# Nanobody swaps against D-alanyl carrier protein

The target is D-alanyl carrier protein from Pseudomonadota.

Target sequence: MGDMKNTIREFFARFFQIEGLADNDDIFAGGYVNSLFAMQLIAWLEKDCGLQIDDEDLQIANFNSVDSISAFIERKRSVATV

Starting nanobody, numbered sequentially along the chain: QVQLQQSGGGLVQAGGSLRLSCAASGRSSSTIVMGWFRQAPGKEREFVGGINKLLGETTYADSVRGRFTISRDDAKATVYLQMNSLKPEDTAVYYCATYKRGYTISSPEDVDIWGQGTQVTVSS

In silico complex, binder last:
Amino acid sequence: MGDMKNTIREFFARFFQIEGLADNDDIFAGGYVNSLFAMQLIAWLEKDCGLQIDDEDLQIANFNSVDSISAFIERKRSVATV
Amino acid sequence: QVQLQQSGGGLVQAGGSLRLSCAASGRSSSTIVMGWFRQAPGKEREFVGGINKLLGETTYADSVRGRFTISRDDAKATVYLQMNSLKPEDTAVYYCATYKRGYTISSPEDVDIWGQGTQVTVSS
């Protein structure tokens, strides 16, 4: 969980130059999100984190903070290992 | 490997309504931004409207604003184009589309995958 959150922060820092995020900072409220960001975040989760993301998963609450993304990854990985 | 399957369409009297459907299969990252275009005989494909599913944002061409509405079915990976107050000039083949880059949802040059198209004919 902590290692995953650091990985998430590195993604934001590397690709969008978003640094200093607290675990519960709302990324959408900060004006960081646009269509390109949304596509790149979801693609990163599918490609690099190995998730299968369904259309019903596309809800802001799943992706709006380091905490939310980390919890989402854990939830999807628990289902996928079955 | 995204595939788009369209349904709906047909013949309708002016003033009538139709709903077009576009079901997507494949990775959700490839279908976050989707659009509708149309092509009348002898004309180029023109933008009708688009949606970003994650942000919930929709955009419409001026010619259809207030008459057409894009929505989605959360459970079915499907977007809809509800067309109300139809006019004869709305007659065209309608295409749904996904986008490569997501920068400009109104540009056909940014489209990745096109649906097969469906005919809408509005009689006067």

Every structure and every effect on binding described here comes from computation, not from measurement.

## The three binding loops

What happens when the binder's arginine 27 goes to tryptophan and isoleucine 32 to arginine in CDR1, with arginine 101 to phenylalanine in CDR3?

Prediction: The combination is expected to hurt, so the starting design remains the baseline. Originally, Arg27 rests against target Glu46, Ile32 against target Met39 and Ile42, and Arg101 grazes target Leu36 and Met39. The mutant cannot be placed reliably. A charge beside nonpolar residues may be costly, but no swap is isolated.

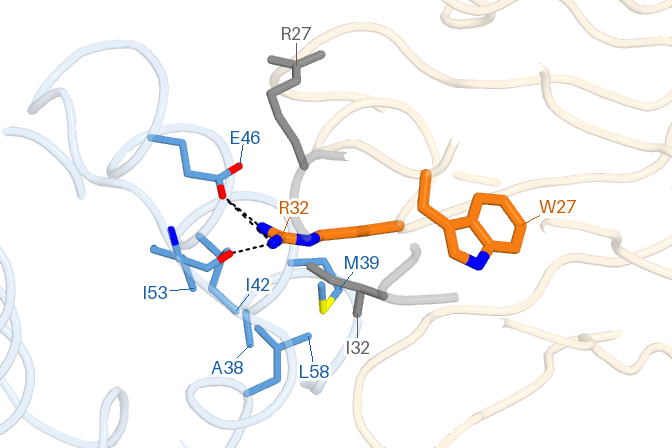
Isoleucine 32 to arginine and arginine 27 to tryptophan near target Met39, Ile42 and Glu46, with old side chains gray, new ones orange and target residues blue. These views use one predicted model apiece and draw its polar contacts as dashes; the text counts only contacts that most of the models share.

What does leucine 55 to isoleucine do in the binder's CDR2?

Prediction: Predicted binding is essentially unchanged, and the swap is not kept. Both side chains lie against target Phe28, and isoleucine also reaches target Ser35. Binder Arg27 gains a salt bridge to target Asp54, without evident benefit. The two similarly sized aliphatic residues seem interchangeable here.

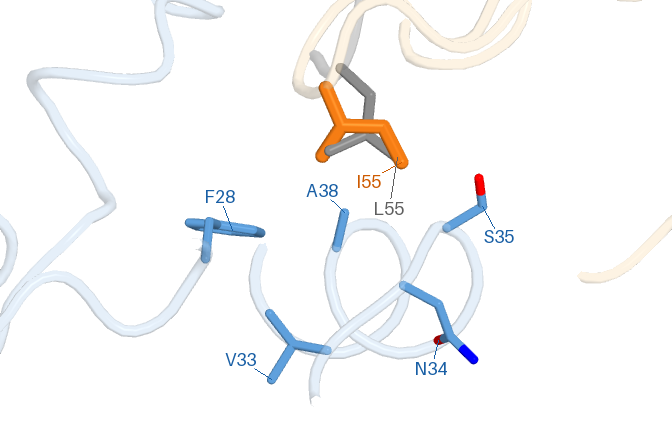
Leucine 55 to isoleucine near target Phe28 and Ser35.

How does arginine 101 to proline fare in CDR3?

Prediction: It is predicted to be beneficial and becomes the baseline. Where arginine only brushes target Leu36 and Met39, proline settles against Met39. A compact, uncharged ring plausibly suits this nonpolar surface, and it may also stiffen the loop.

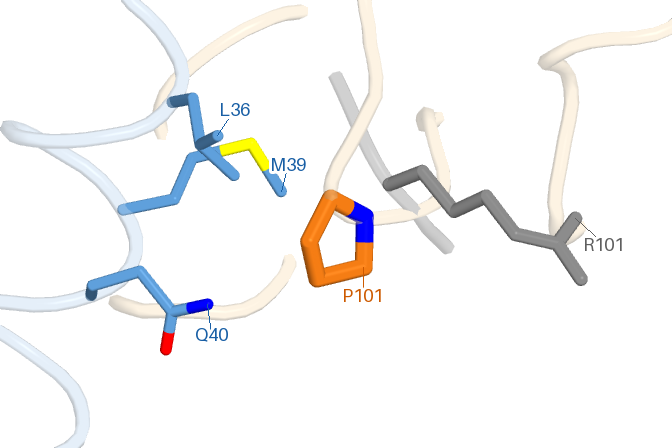
Arginine 101 to proline near target Leu36, Met39 and Gln40.

What about leucine 55 to tyrosine in CDR2?

Prediction: The calculation disfavors it, and leucine stays. Tyrosine keeps the contact with target Phe28 and adds one with target Ile60, so lost contacts do not explain the result. Since isoleucine is tolerated, the site may prefer an aliphatic group to a larger, more polar ring.

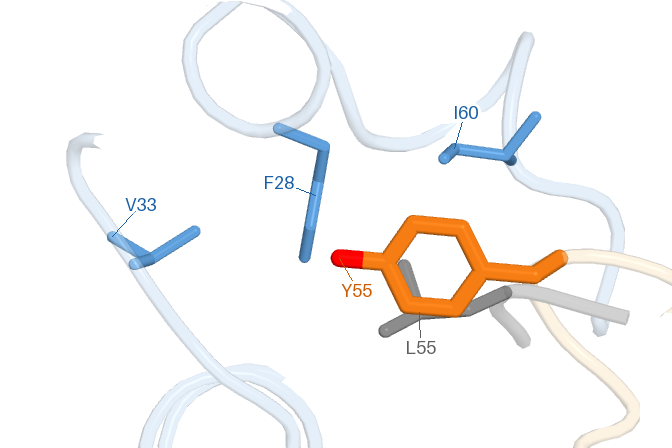
Leucine 55 to tyrosine near target Phe28 and Ile60.

## Around target Glu46 and Leu58

What follows from serine 28 to arginine in CDR1, leucine 54 to proline in CDR2 and lysine 100 to isoleucine in CDR3?

Prediction: Predicted binding is greatly reduced, and the mutant is dropped. In the baseline, binder Ser28 hydrogen-bonds through its backbone to target Glu46 and also bonds to the backbone of target Ile53. Binder Leu54 sits among target Phe28, Ala38, Leu58, Gln59 and Phe63, while Lys100 hardly reaches target Met39. No dependable pose emerges for the mutant. Arginine could crowd the hydrogen bonds, or proline could distort CDR2.

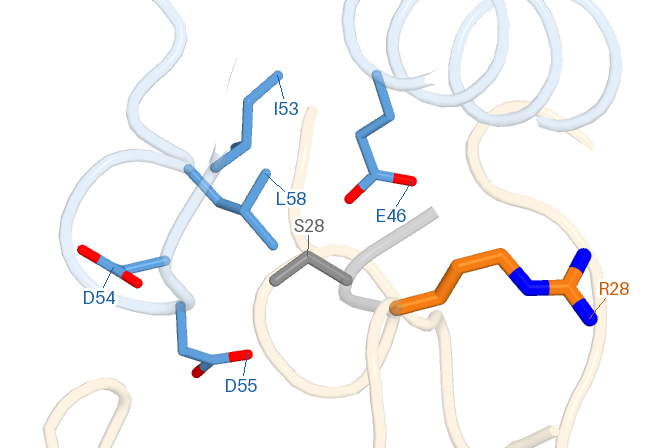
Serine 28 to arginine, overlaid on the earlier design's pose, near target Glu46, Ile53 and Asp55.

How does the binder respond to serine 29 to glutamine in CDR1?

Prediction: The predicted effect is negative, so serine is retained. Ser29 fits against target Ile42 and Ala43 and hydrogen-bonds to Glu46, whereas glutamine keeps only the Ala43 contact. Binder Ser28 also loses its backbone bond to Glu46. The longer side chain probably shifts the loop, and a new contact between binder Ile32 and target Leu58 does not compensate.

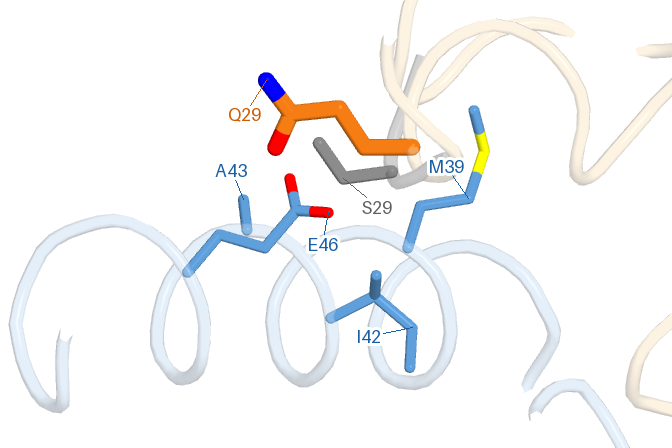
Serine 29 to glutamine near target Ile42, Ala43 and Glu46.

What comes of serine 28 to threonine in CDR1 with leucine 54 to valine in CDR2?

Prediction: The pair is favored by the calculation and forms the new baseline. Threonine preserves serine's hydrogen bonds and, with its extra methyl group, also touches target Leu58. Valine gives up target Phe28 and Gln59, keeps Ala38, Leu58 and Phe63, and gains Ile42 and a backbone-to-backbone hydrogen bond with Ile60. Binder Ser29 adds a backbone bond to target Glu46. The shorter valine may let CDR2 sit closer, though the credit belongs to the pair.

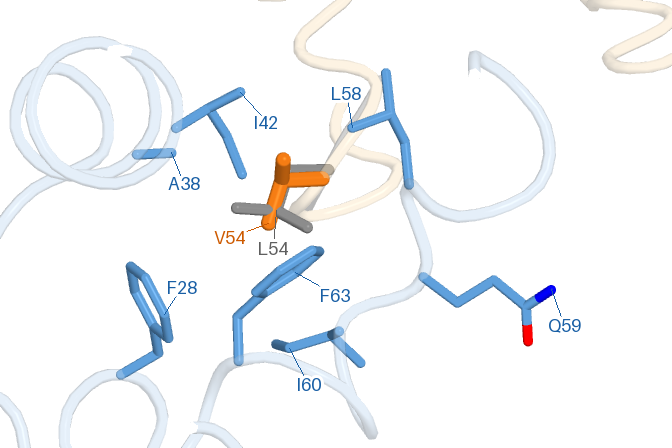
Leucine 54 to valine near target Ala38, Ile42, Leu58, Ile60 and Phe63.

What is the effect of isoleucine 32 to tryptophan, valine 54 to isoleucine and tyrosine 103 to phenylalanine, one in each CDR?

Prediction: This mutant is predicted to be strongly deleterious and is discarded. Beforehand, binder Ile32 and Val54 both touch target Ile42 and Leu58, and Tyr103 lies on target Leu36 and Met39. Afterward, the model finds no convincing placement. Enlarging two residues that share one patch may overfill it, although removing the tyrosine hydroxyl could also matter.

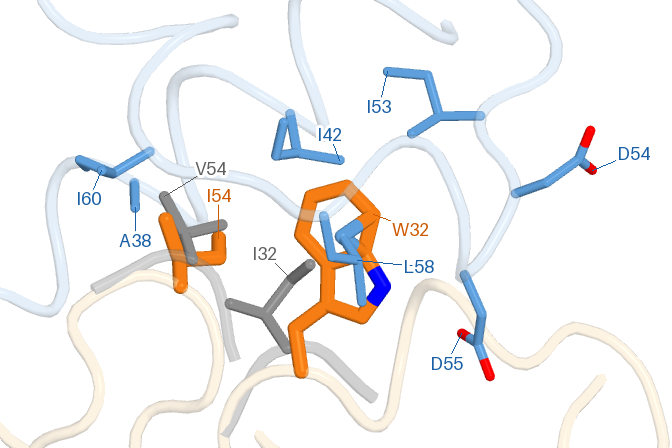
Valine 54 to isoleucine and isoleucine 32 to tryptophan near target Ala38, Ile42, Leu58 and Ile60.

## CDR1 and CDR3 along the target's helices

What happens with arginine 27 to lysine in CDR1, plus glycine 102 to isoleucine and aspartate 110 to serine in CDR3?

Prediction: Predicted binding is improved, and all three swaps enter the baseline. The contacts do not say why. Lysine, like arginine, only skims target Glu46, and binder positions 102 and 110 make no lasting contact before or after. A change in loop shape, or one less negative charge facing an acidic target, might contribute.

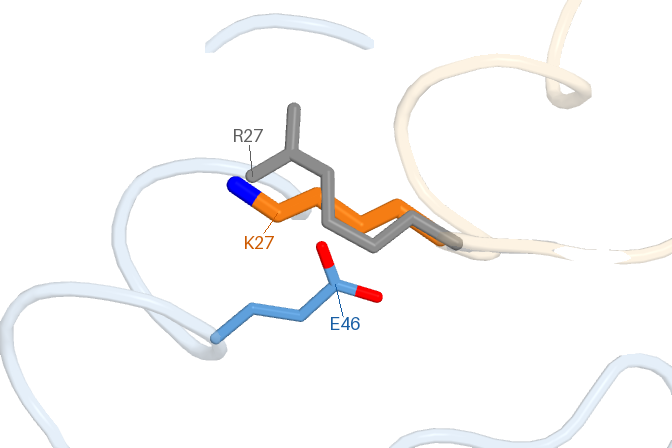
Arginine 27 to lysine near target Glu46.

How do serine 29 to arginine, leucine 55 to tyrosine and tyrosine 103 to lysine, again one per CDR, fare together?

Prediction: They are expected to hurt badly, and none is kept. Binder Arg29 replaces serine's hydrogen bonds to target Glu46 with a salt bridge, while binder Thr28 loses its backbone bond to that glutamate. Tyr55 stays on target Phe28 but exchanges Ser35 and Ile60 for a hydrogen bond to the backbone of Asn34. Position 103 leaves target Leu36 for Asn34. The new polar interactions apparently cannot replace the original fit.

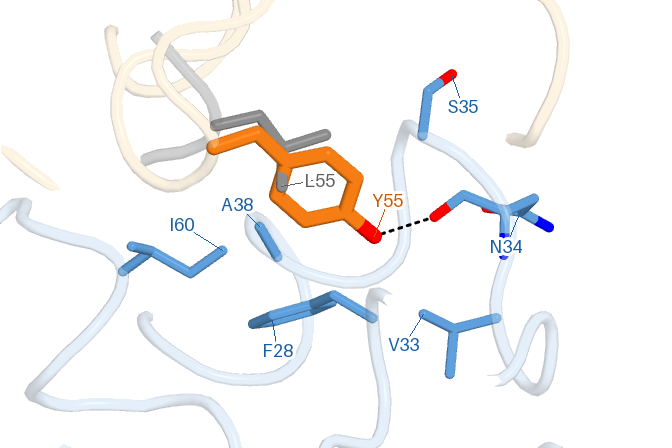
Leucine 55 to tyrosine near target Phe28, Asn34, Ser35 and Ile60.

What does serine 29 to arginine do by itself?

Prediction: The predicted effect is strongly negative, and the baseline stands. Arginine forms a salt bridge with target Glu46 and bonds to the backbone of target Ile53, but leaves Ile42 and Ala43. Binder Thr28 loses its hydrogen bonds to both Glu46 and Ile53. The charges are complementary, yet the long side chain seems to displace its neighbor. This swap alone could account for the previous mutant's large loss.

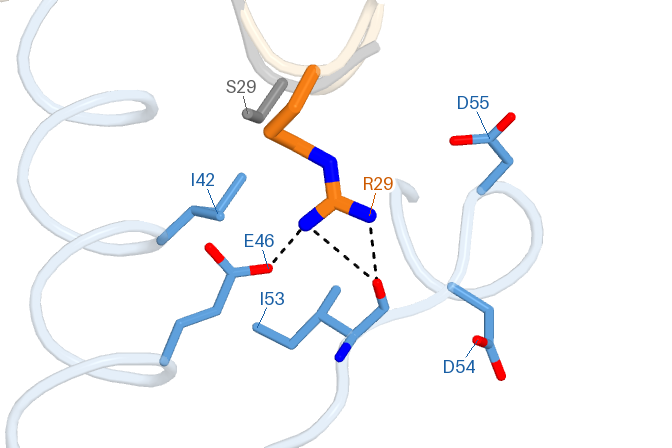
Serine 29 to arginine, with the old binder overlaid on the new pose, near target Ile42, Glu46 and Ile53.

And proline 101 to tyrosine in CDR3?

Prediction: The calculation heavily disfavors it, so proline stays. In this baseline, Pro101 only lightly touches target Leu36, Met39 and Gln40, yet the mutant has no reliable pose. Length alone is an unlikely cause, since the starting design accommodates arginine. The broad aromatic ring may fit poorly, or the loop may depend on proline's constraint.

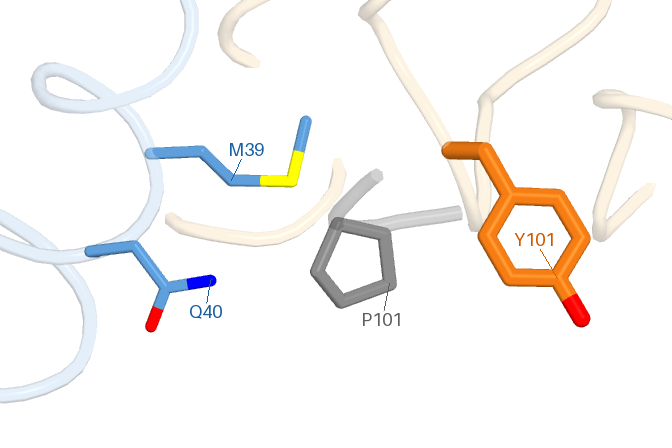
Proline 101 to tyrosine, overlaid on the earlier design's pose, near target Met39 and Gln40.

What results from serine 29 to asparagine in CDR1 with tyrosine 103 to phenylalanine in CDR3?

Prediction: Predicted binding is sharply reduced, and both swaps are set aside. Asparagine still meets target Ile42 and Ala43, but serine's hydrogen bonds to Glu46 vanish, as does the one from binder Thr28. Position 103 moves from target Leu36 to Ser35. The losses at Glu46 echo those with glutamine and arginine, which points toward position 29 without clearing the phenylalanine.

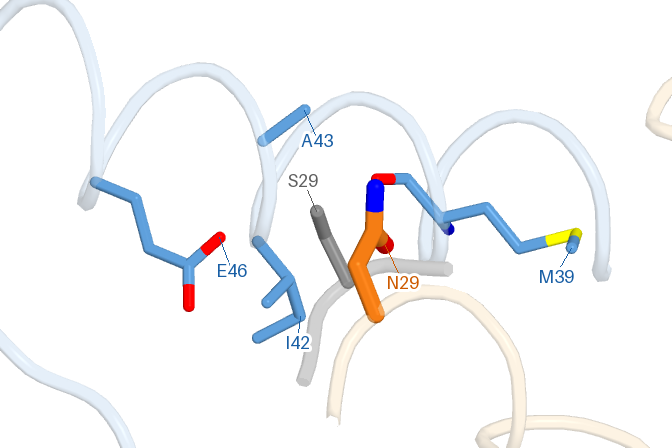
Serine 29 to asparagine near target Ile42, Ala43 and Glu46.

## Around target Met39 and Ile42

How does isoleucine 32 to serine in CDR1 turn out?

Prediction: It is expected to help, and it joins the baseline. Isoleucine presses against target Met39, Ile42 and Leu58, whereas serine merely grazes Met39 and Leu58. The lost packing does not explain a gain. A smaller residue may relieve crowding, which would be consistent with the losses in the mutants carrying arginine or tryptophan here.

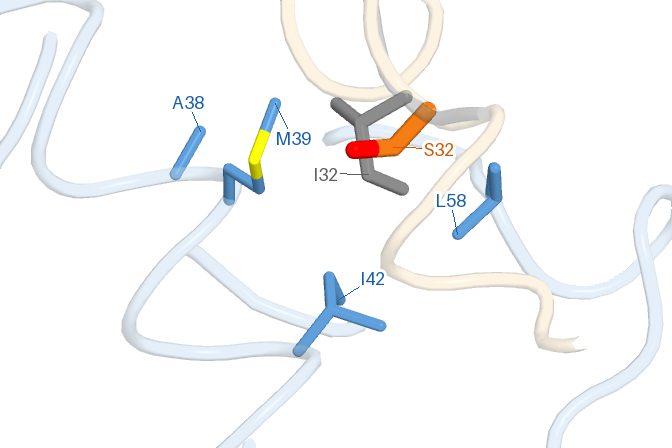
Isoleucine 32 to serine near target Met39, Ile42 and Leu58.

What about the binder's valine 33 to arginine, also in CDR1?

Prediction: This swap is predicted to be highly deleterious and is not adopted. Valine makes a nonpolar contact with target Met39, and with arginine the complex can no longer be modelled with confidence. A long, charged side chain probably finds neither room nor a partner on this hydrophobic stretch of helix.

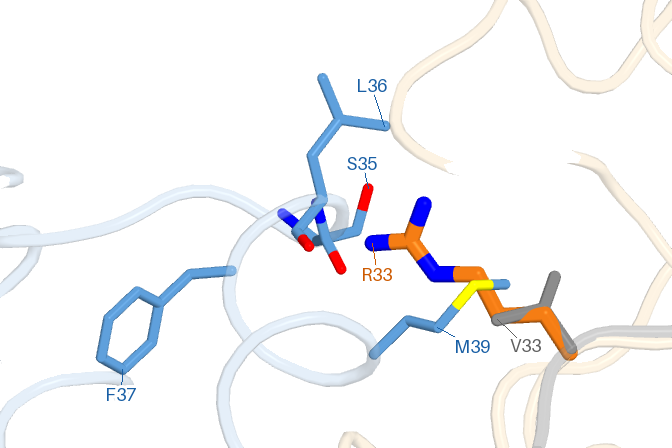
Valine 33 to arginine, overlaid on the earlier design's pose, near target Leu36 and Met39.

What follows from serine 29 to alanine in CDR1 with proline 101 to methionine in CDR3?

Prediction: The pair is strongly disfavored by the calculation, leaving the baseline as it is. Alanine lacks the hydroxyl that serine offers target Glu46, and methionine puts a flexible chain where proline skims target Leu36, Met39 and Gln40. The mutant's placement is uncertain. Small size alone may not suffice at position 29, but the proline swap could equally be responsible.

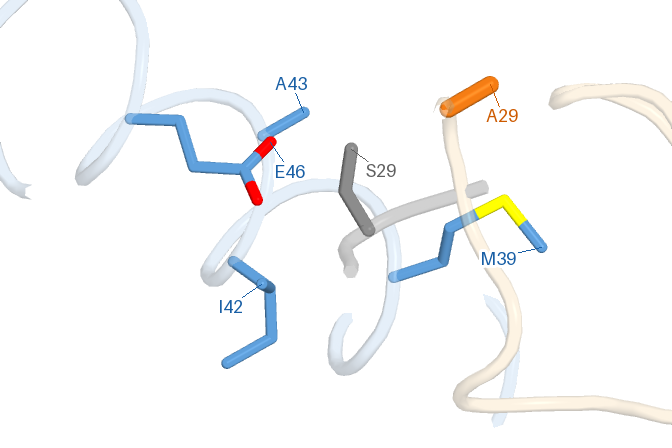
Serine 29 to alanine, overlaid on the earlier design's pose, near target Ile42, Ala43 and Glu46.

What is the effect of serine 32 to isoleucine in CDR1 with asparagine 52 to valine in CDR2?

Prediction: Predicted binding is much reduced, and neither swap is kept. Ile32 regains its contacts with target Met39, Ile42 and Leu58, and Val52 rests on target Ser35, which asparagine only brushes. Binder Tyr103 gains a hydrogen bond to Ser35. However, binder Val54 loses target Ala38, Ile42 and its backbone bond to Ile60. Because that bond coexists with Ile32 in an earlier baseline, Val52 may be what unsettles CDR2, though it is never tested alone.

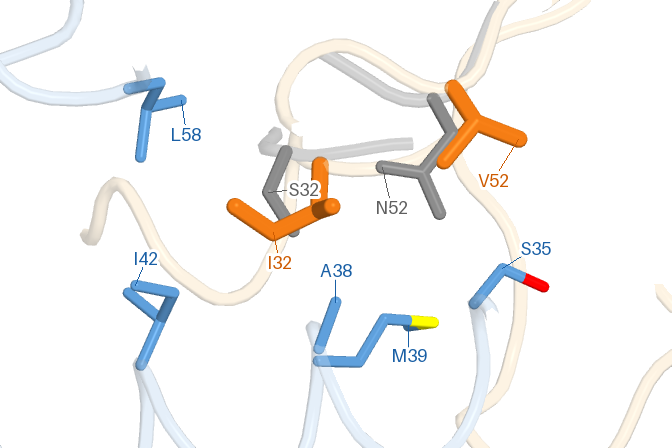
Serine 32 to isoleucine and asparagine 52 to valine near target Ser35, Ala38, Met39, Ile42 and Leu58.

## The whole interface

The best design carries Lys27, Thr28, Ser32, Val54, Pro101, Ile102 and Ser110. Its predicted binding is far better than that of the starting nanobody, and its interface is modelled with confidence.

Final sequence: QVQLQQSGGGLVQAGGSLRLSCAASGKTSSTSVMGWFRQAPGKEREFVGGINKVLGETTYADSVRGRFTISRDDAKATVYLQMNSLKPEDTAVYYCATYKPIYTISSPESVDIWGQGTQVTVSS

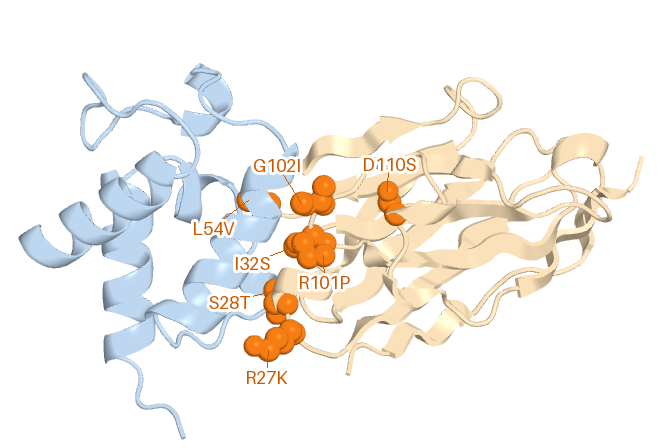
The final complex, with the target pale blue, the binder pale orange and side chains that differ from the start as orange spheres.

The predictions favor small hydroxyl-bearing residues in CDR1: Thr28 and Ser29 hydrogen-bond to target Glu46, and Thr28 also bonds to the backbone of target Ile53. In CDR2 they favor compact aliphatic groups, with Val54 against target Ala38, Ile42 and Phe63, its backbone bonded to Ile60, and leucine or isoleucine at 55 against target Phe28. Binder Val33 and Tyr103 cover the nonpolar surface at target Met39 and Leu36, with proline preferred at 101 and serine at 32. Binder Lys53 and framework Arg72 form salt bridges with target Asp55, although no mutant tests them.

The calculation disfavors longer side chains at binder position 29, even one that forms a salt bridge, along with arginine at 33 and tyrosine at 55 or 101. Added bulk at 32 and 54 is also suspect. Overall, the predictions favor preserving the close fit and backbone hydrogen bonds of CDR1 and CDR2 over adding contacts with larger side chains.